The target was the Endospore appendages core domain-containing protein from Halobacillus yeomjeoni.

Target sequence: MSSCSANGSSDICGNFRLPCNSGLIDIFNIVGNKKKATGSITIFFDTGCSDHLQIVIEDSKNCQLVFTVNEGSTRTLVVDDFVKIQLSCPHCSNLKPCVGKYCLDYKLKAIKKEYYY

Starting nanobody, numbered sequentially along the chain: QVQLAETGGGLVQPGGARTLSCAASESIRSFALLGWYRQAPGKPRELVAEINRIDGTSYGDSLKGRFTISRDNAANTVNLQMNNLAPEDTALYYCNALRVRRRKIYHYWGQGTQVTVSS

Co-folded model of the target and the binder:
């Protein structure tokens, strides 16, 4: 059992404002390499220069999974293993920043190493 | 030097169906996201459909129910089945692939294939 196995849940909300064509912007990042998160990720894309926003979720094995959310819509993802959440507003014809809100409801758990017996 | 090649465009009668196919020069499994976009003259490019590594899909708001994206790993293609086509679906359709590497997004685009829905 890791030193962090008894962690409670966290509920974090925020706003984002991304320059158009900004590349990847972090909204959640676990500092260090010993913990991962499990829980729900809710993204509301209000408006911006693109008809969709890209959500990049990185797991504890450094793999990325990409989802989209259309302008004016909300998407909730239930994810078993995430250490980083990034947003990207893809390029389009105007310069309106991509804005919206996010909410995370998650628990931290220790990253276990694979062992051979 | 990722290359994407679209096929399957052409002239279609209203109410008709068509399948677009995109062949990639690299394994399509190497991309975080594969998709189709379209652009009609005088309009901005818009998302049609996307599919991720775990076959999660997303569609443009006006396109749900008529279009289906799928991946064929054996053929190394990503396909768009379009049904019940209407004149407003007339556009240049582009294949798109996205790779995330070391905190950077790399986009790759095909040259496009024209779909024209007549009269």
């Amino acid at each position: 059992m890791s030193s962090c196995s008894a962690n409670g849940s966290s509920d974090i909300c925020g706003n984002f404002r991304l320059p158009c064509n900004s590349g990847l912007i972090d909204i959640f990042n676990i500092v260090g390499n010993k913990k991962k998160a499990t829980g729900s990720i809710t993204i509301f894309f209000d408006t911006g220069c693109s008809d969709h926003l890209q959500i990049v979720i990185e797991d504890s094995k450094n793999c990325q999974l990409v989802f989209t959310v259309n302008e004016g819509s909300t998407r909730t993802l239930v994810v078993d293993d995430f250490v980083k959440i990034q947003l990207s507003c893809p390029h389009c014809s105007n310069l309106k920043p991509c804005v919206g809100k996010y909410c995370l409801d998650y628990k931290l758990k220790a990253i276990k190493k694979e062992y051979y017996y | 030097q990722v290359q994407l090649a679209e096929t399957g465009g052409g002239l279609v009668q209203p109410g008709g169906a068509r399948t677009l196919s995109c062949a990639a020069s690299e394994s399509i499994r190497s991309f975080a996201l594969l998709g189709w976009y379209r652009q009609a003259p005088g309009k901005p490019r818009e998302l049609v459909a996307e599919i991720n590594r775990i076959d999660g899909t997303s569609y443009g708001d006006s396109l749900k129910g008529r279009f289906t994206i799928s991946r064929d790993n054996a053929a190394n293609t990503v396909n768009l089945q379009m049904n019940n086509l209407a004149p407003e679906d007339t556009a240049l359709y582009y294949c798109n692939a996205l790779r995330v590497r070391r905190r950077k997004i790399y986009h790759y685009w095909g040259q496009g294939t024209q779909v024209t829905v007549s009269s």

All structures and outcomes here were computed, so they are predictions of binding rather than measurements.

## Step 1: S58N

The mutation S58N, in CDR2 of the binder, ranked better than the starting design. Ser58 had hydrogen-bonded to the target's Thr68 and Arg75; asparagine kept the bond to Thr68 and exchanged Arg75 for Asn70. The larger side chain may have reached this polar patch more comfortably. The variant became the incumbent, the best design so far.

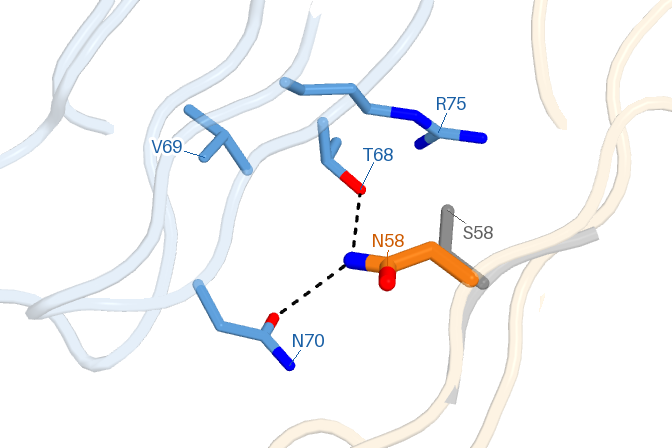
S58N near the target's Thr68, Asn70 and Arg75, with the old side chain gray, the new one orange and target residues blue. Here and below, any dashes link polar atoms that lie close in one sampled model; some don't hold up in repeat predictions, and the text doesn't count them.

## Step 2: L98Y

L98Y, in CDR3, was strongly disfavored by the calculation. Leu98 had only grazed the target's Gln54 and Val66, and with tyrosine the complex could not be modelled reliably. A light contact need not mean spare room, and the rigid ring was probably too bulky. Leucine stayed.

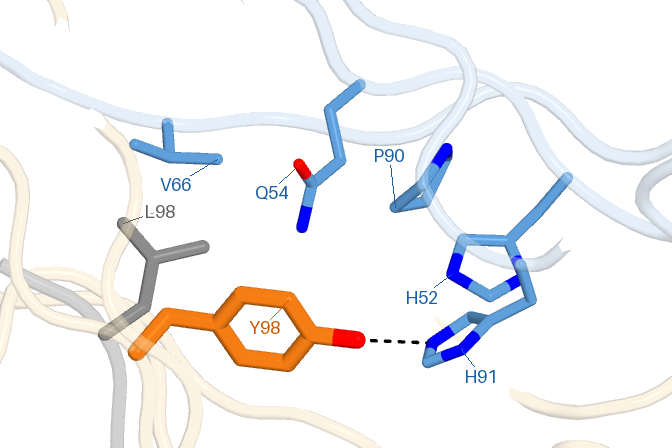
L98Y beside the target's His52, Gln54 and Val66.

## Step 3: G56T and R103G

With G56T in CDR2 and R103G in CDR3, the modelled interface improved. Gly56 had made no steady contact, whereas threonine rested against the target's Phe67. Arg103 had formed a salt bridge with the target's Asp26 but also lay near the like-charged Lys84; glycine gave up both and just brushed Leu24. Elsewhere, the binder's Asn52 and Asp61 lost packing against the target's Leu65 and Asn70, respectively.

New packing, relief of repulsion or both could have outweighed these losses. The two mutations were carried forward together.

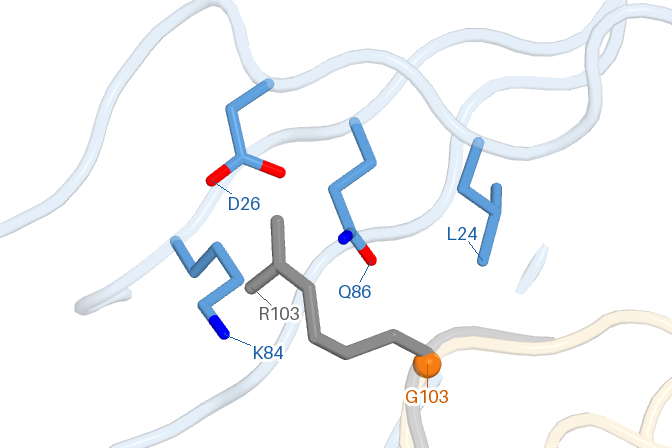
R103G near the target's Leu24, Asp26 and Lys84.

## Step 4: R53K and T57I

The CDR2 pair R53K and T57I ranked level with the incumbent. Arg53 had hydrogen-bonded to the backbone of the target's Gln64, while the shorter lysine merely skimmed Leu65. Position 57 stayed at the fringe of the target's Arg75. The binder's Asp61 and His107 gained packing against the target's Asn70 and His91, respectively, perhaps offsetting the lost bond. Neither mutation was kept.

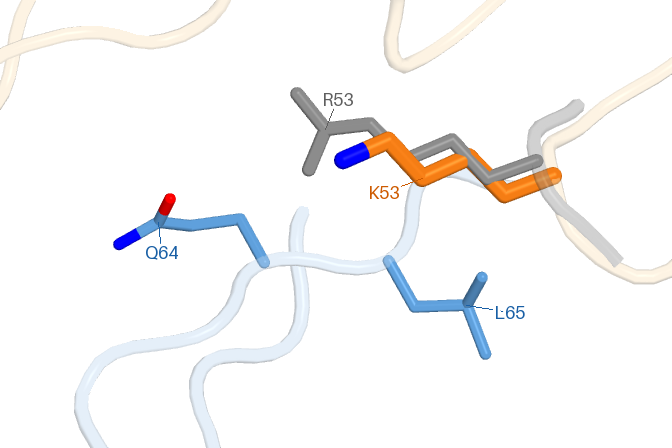
R53K beside the target's Gln64 and Leu65.

## Step 5: V100I

V100I, in CDR3, was favored by the calculation. Both residues lay against the target's Val56 and Gln64, and the binder's His107 now met the target's His91 as well. Isoleucine preserves valine's branched, nonpolar character while adding one carbon, which plausibly filled the same site more fully. This variant became the incumbent.

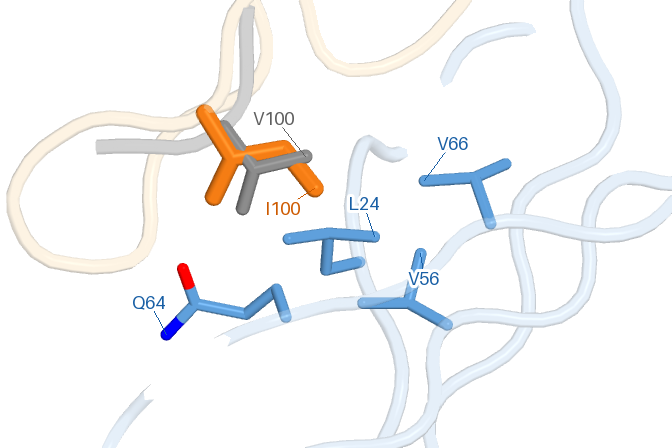
V100I among the target's Leu24, Val56, Gln64 and Val66.

## Step 6: N52V and R53A

When N52V and R53A were made in CDR2, the modelled interface deteriorated sharply. Asn52 had hydrogen-bonded to the backbone of the target's Val66, while Arg53 by now made only glancing contact with Gln64 and Leu65. The variant had no dependable docked structure. A valine side chain cannot hydrogen-bond, which made position 52 a reasonable suspect, although the alanine could also have contributed. Both were discarded.

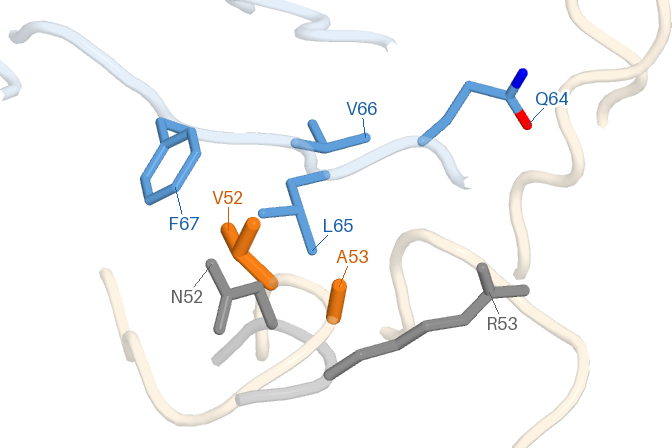
N52V and R53A along the target's Gln64, Leu65, Val66 and Phe67.

## Step 7: N58D

N58D left the ranking essentially unchanged. The CDR2 asparagine had hydrogen-bonded to the target's Thr68 and Asn70; aspartate instead leaned on Thr68 and formed a salt bridge with Arg75. These similarly sized side chains apparently offered comparable ways of engaging the patch, so the incumbent kept Asn58.

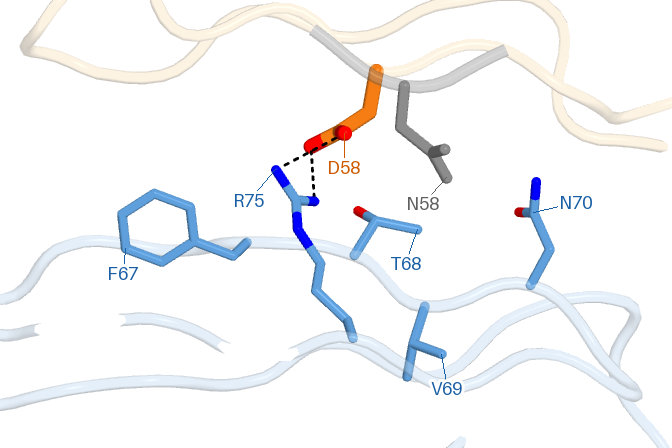
N58D near the target's Thr68, Asn70 and Arg75.

## Step 8: I105T

The calculation was indifferent to I105T in CDR3. Threonine preserved isoleucine's contact with the target's Leu24, and the binder's Leu98 settled more closely against the target's Val66. Threonine is smaller and more polar but retains a methyl group, which may have sufficed here. Ile105 remained.

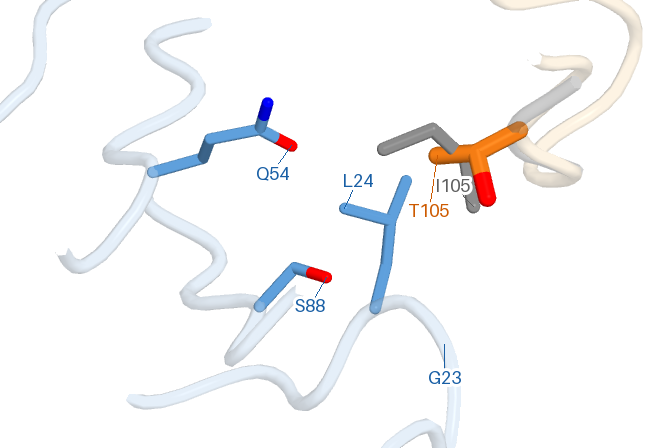
I105T near the target's Gly23 and Leu24.

## Step 9: L33I and R53F

Combining L33I in CDR1 with R53F in CDR2 gave a design that ranked far lower. Ile33 still lay against the target's Val66, as leucine had, and Phe53 pressed on Leu65, which arginine had scarcely reached. These contacts did not explain the decline. Moving the branch point of residue 33 closer to the backbone may have disturbed the fit, but neither mutation was tested alone, and both were dropped.

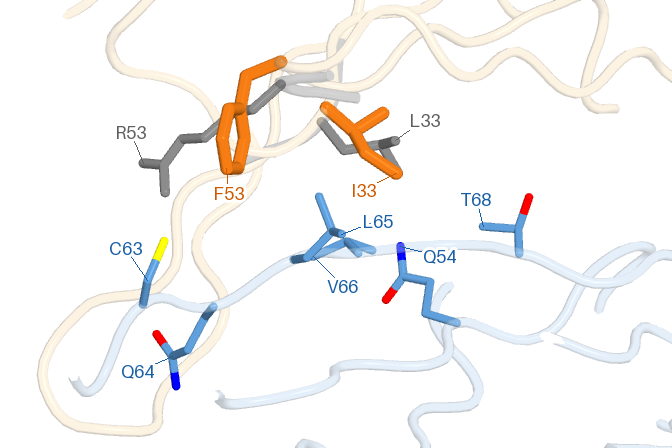
L33I and R53F near the target's Gln64, Leu65 and Val66.

## Step 10: L33F and R53T

L33F with R53T ranked much worse than the incumbent. Leu33 had sat against the target's Val66 and Arg53 at the margin of Gln64 and Leu65, but the variant could not be placed on the target with confidence. A phenyl ring might have crowded Val66. Both replacements of Leu33 had now accompanied large losses, though each came with a change at position 53. The incumbent stood.

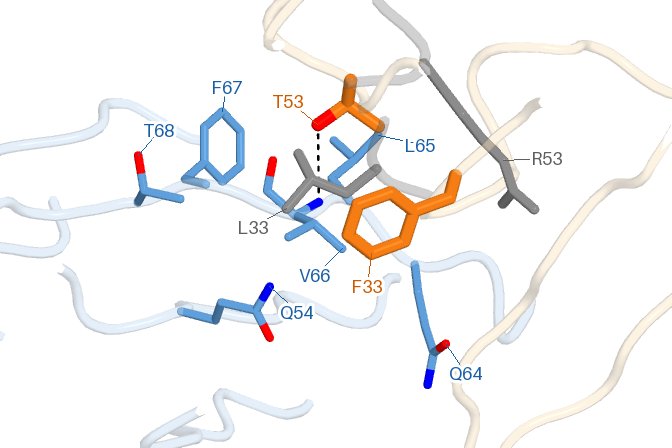
L33F and R53T near the target's Gln64, Leu65 and Val66.

## Step 11: T56F and N58T

T56F and N58T, both in CDR2, together made no appreciable difference to the ranking. Phe56 kept threonine's contact with the target's Phe67 and extended to Arg75. Thr58 rested on the target's Thr68 but lacked asparagine's hydrogen bonds to Thr68 and Asn70, while the binder's Glu50 gained one to the target's Gln54. Gains and losses may have cancelled, and the pair was not adopted.

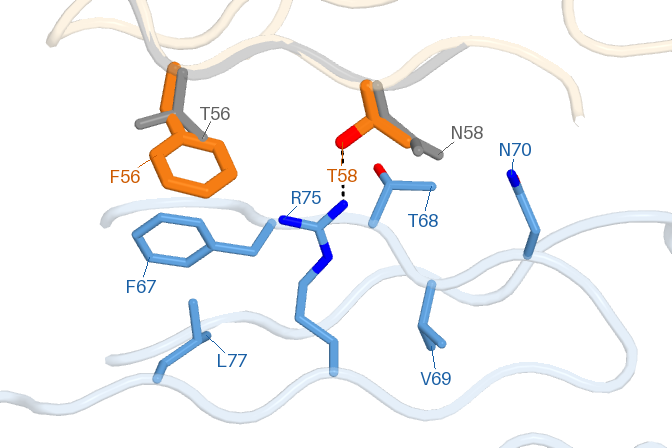
T56F and N58T near the target's Phe67, Thr68, Asn70 and Arg75.

## Step 12: E50V and R53Y

The design carrying E50V and R53Y in CDR2 ranked higher. Glu50 had been only loosely in touch with the target's His52 and Thr68, whereas valine nestled against Thr68. Tyr53 turned arginine's marginal contacts into packing against the target's Gln64 and Leu65, plus a hydrogen bond to the Gln64 backbone. The binder's framework residue Pro44 also met the target's Ser93.

Both new side chains offered nonpolar surface in place of a charge, and this step alone could not apportion the credit. Both entered the incumbent.

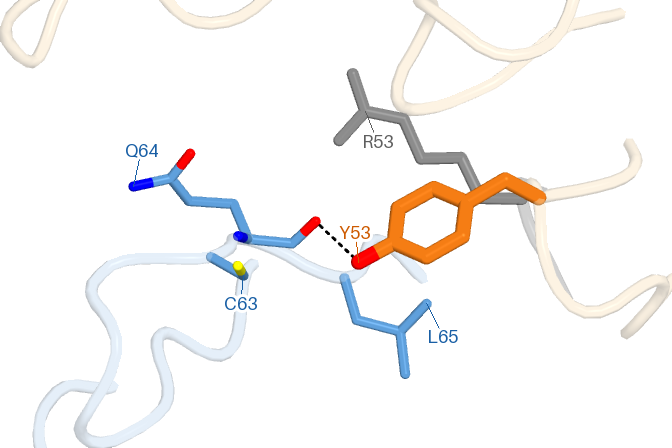
R53Y beside the target's Cys63, Gln64 and Leu65.

## Step 13: Y53K and G103S

Y53K with G103S ranked about the same as the incumbent. Lysine gave up tyrosine's packing and its hydrogen bond to the target's Gln64, retaining only a faint contact with Leu65. Ser103, in CDR3, remained peripheral, brushing the target's Lys84 as well as Leu24. The binder's Thr57 also lost a backbone hydrogen bond to the target's Arg75. That these losses cost so little suggested that Tyr53 was not essential, but the variant offered no gain and was set aside.

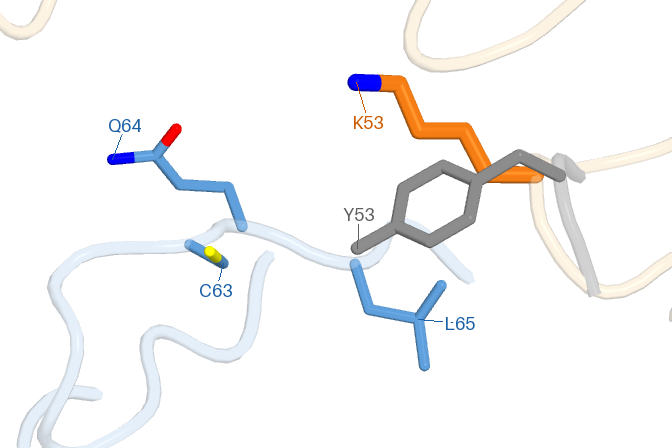
Y53K beside the target's Cys63, Gln64 and Leu65.

## Step 14: Y53M and N58M

The pair Y53M and N58M was neither favored nor disfavored. Unlike tyrosine, Met53 hardly engaged the target's Gln64 and Leu65, and the backbone bond from the binder's Thr57 to the target's Arg75 again disappeared. Met58 replaced asparagine's hydrogen bonds with packing across the target's Phe67, Thr68 and Arg75. Nonpolar contact could apparently stand in for polar contact at position 58. The incumbent was retained.

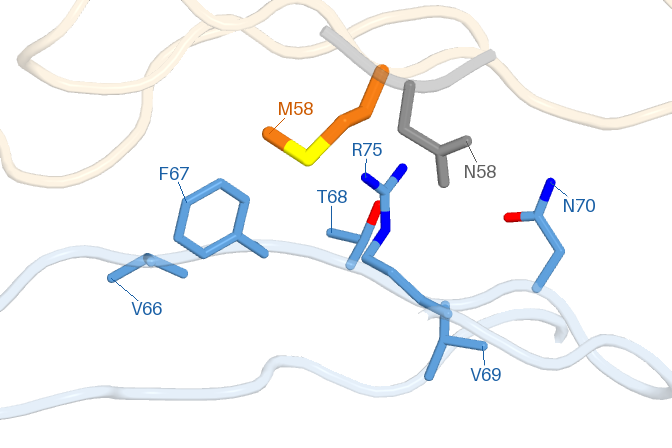
N58M near the target's Phe67, Thr68, Asn70 and Arg75.

## Step 15: Y53M and Y59R

Pairing Y53M with Y59R in CDR2 also left the modelled interface about as good as before. Methionine again sat loosely by the target's Gln64 and Leu65, and the binder's Thr57 lost its bond to the target's Arg75. Arg59 hydrogen-bonded to the target's Asn70 just as Tyr59 had. That bond used the binder's backbone, which probably explained why a very different side chain was tolerated. Neither mutation was taken up.

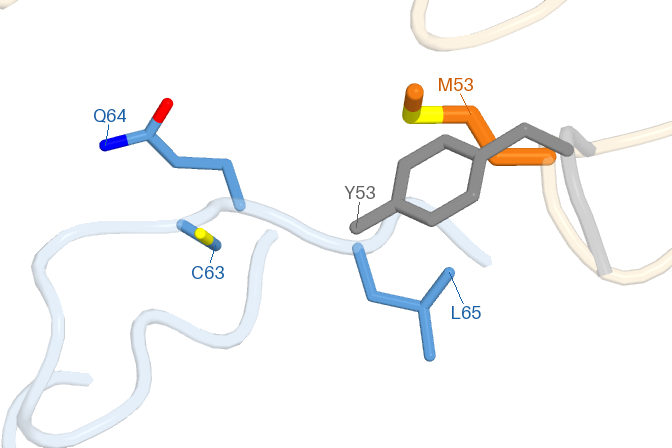
Y53M beside the target's Cys63, Gln64 and Leu65.

## Step 16: A32L

The calculation heavily disfavored A32L in CDR1. Ala32 had made slight contact with the target's Val66, and the leucine variant yielded no trustworthy arrangement of the complex. Three extra carbons may have collided with the target strand or displaced neighboring binder loops. Alanine was kept.

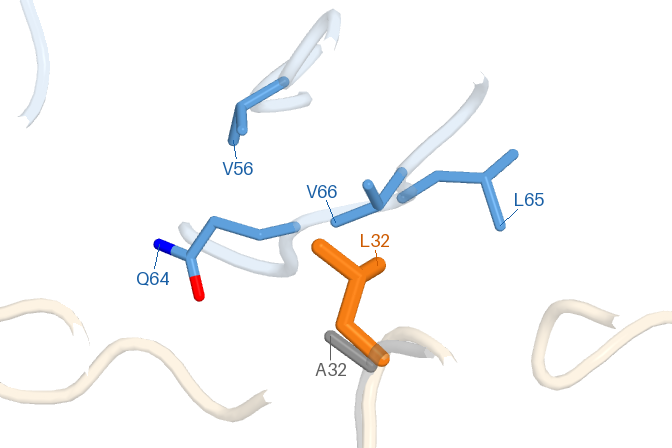
A32L, laid onto the earlier design's pose, near the target's Val56, Gln64, Leu65 and Val66.

## Step 17: V50E

V50E, which restored the original CDR2 glutamate, ranked worse. Glutamate kept valine's packing against the target's Thr68 and even added a hydrogen bond to it. The likely cost was stripping water from a charged group with no salt bridge to compensate. This reversal isolated position 50, showing that valine was preferred with Tyr53 present, so Val50 stayed.

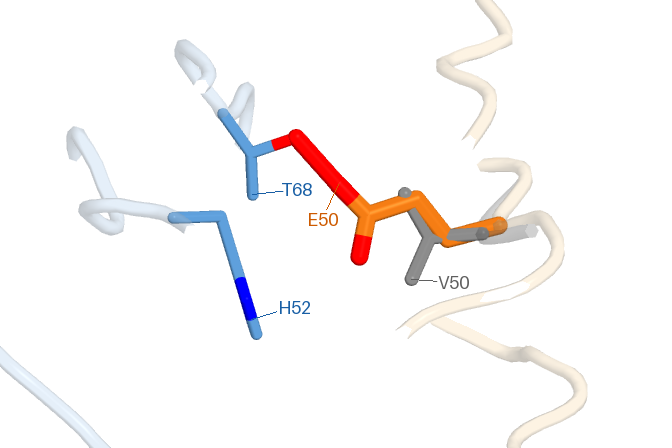
V50E near the target's His52 and Thr68.

## Step 18: I100Q

With I100Q in CDR3, the design ranked far lower. Ile100 had fitted against the target's Val56 and Gln64, whereas glutamine left the binder without a credible predicted placement. Taken with the earlier gain from valine to isoleucine, this suggested a site suited to branched, nonpolar side chains and poorly suited to a polar amide. The mutation was rejected.

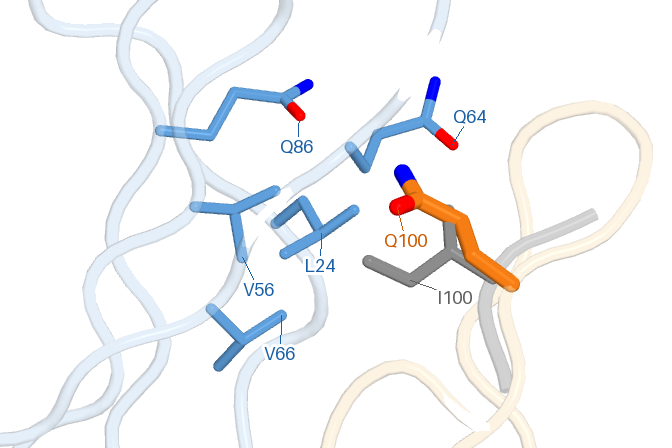
I100Q, laid onto the earlier design's pose, near the target's Val56, Gln64 and Val66.

## The resulting design

The best design was the incumbent from step 12, carrying E50V, R53Y, G56T, S58N, V100I and R103G. It ranked far higher than the starting nanobody, and its interface was predicted with confidence.

Final sequence: QVQLAETGGGLVQPGGARTLSCAASESIRSFALLGWYRQAPGKPRELVAVINYIDTTNYGDSLKGRFTISRDNAANTVNLQMNNLAPEDTALYYCNALRIRRGKIYHYWGQGTQVTVSS

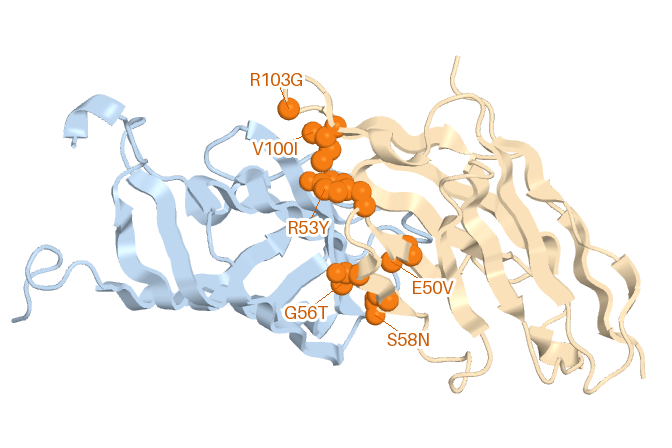
The whole final complex, with the target pale blue, the binder pale orange and the side chains that differ from the start as orange spheres.

## What this target wants from a binder

The predictions favored close coverage of the target strand from Gln64 to Asn70. On the binder, the clearest preferences were for branched, nonpolar residues: Ile100 against the target's Val56 and Gln64, and Val50 against its Thr68. Leu33 and Asn52, both engaging the target's Val66, appeared worth preserving, though they were only changed in pairs. The binder's framework residues Tyr37 and Leu47 at the target's His52, and Asp61 at its Asn70, extended the interface but went untested.

Other binder positions allowed more choice. Position 58 favored asparagine over serine, yet accepted aspartate and, in combinations, threonine or methionine. Position 53 accommodated tyrosine, lysine or methionine; position 56, threonine or phenylalanine; and position 105, isoleucine or threonine. Position 59 bonded through its backbone, and position 103 did not need its salt bridge.

The predictions argued against added bulk at binder positions 32 and 98, which flanked the target's Val66, against glutamine at 100 and against glutamate at 50. Fit and chemical character were better guides to predicted binding than the mere addition of a hydrogen bond or salt bridge.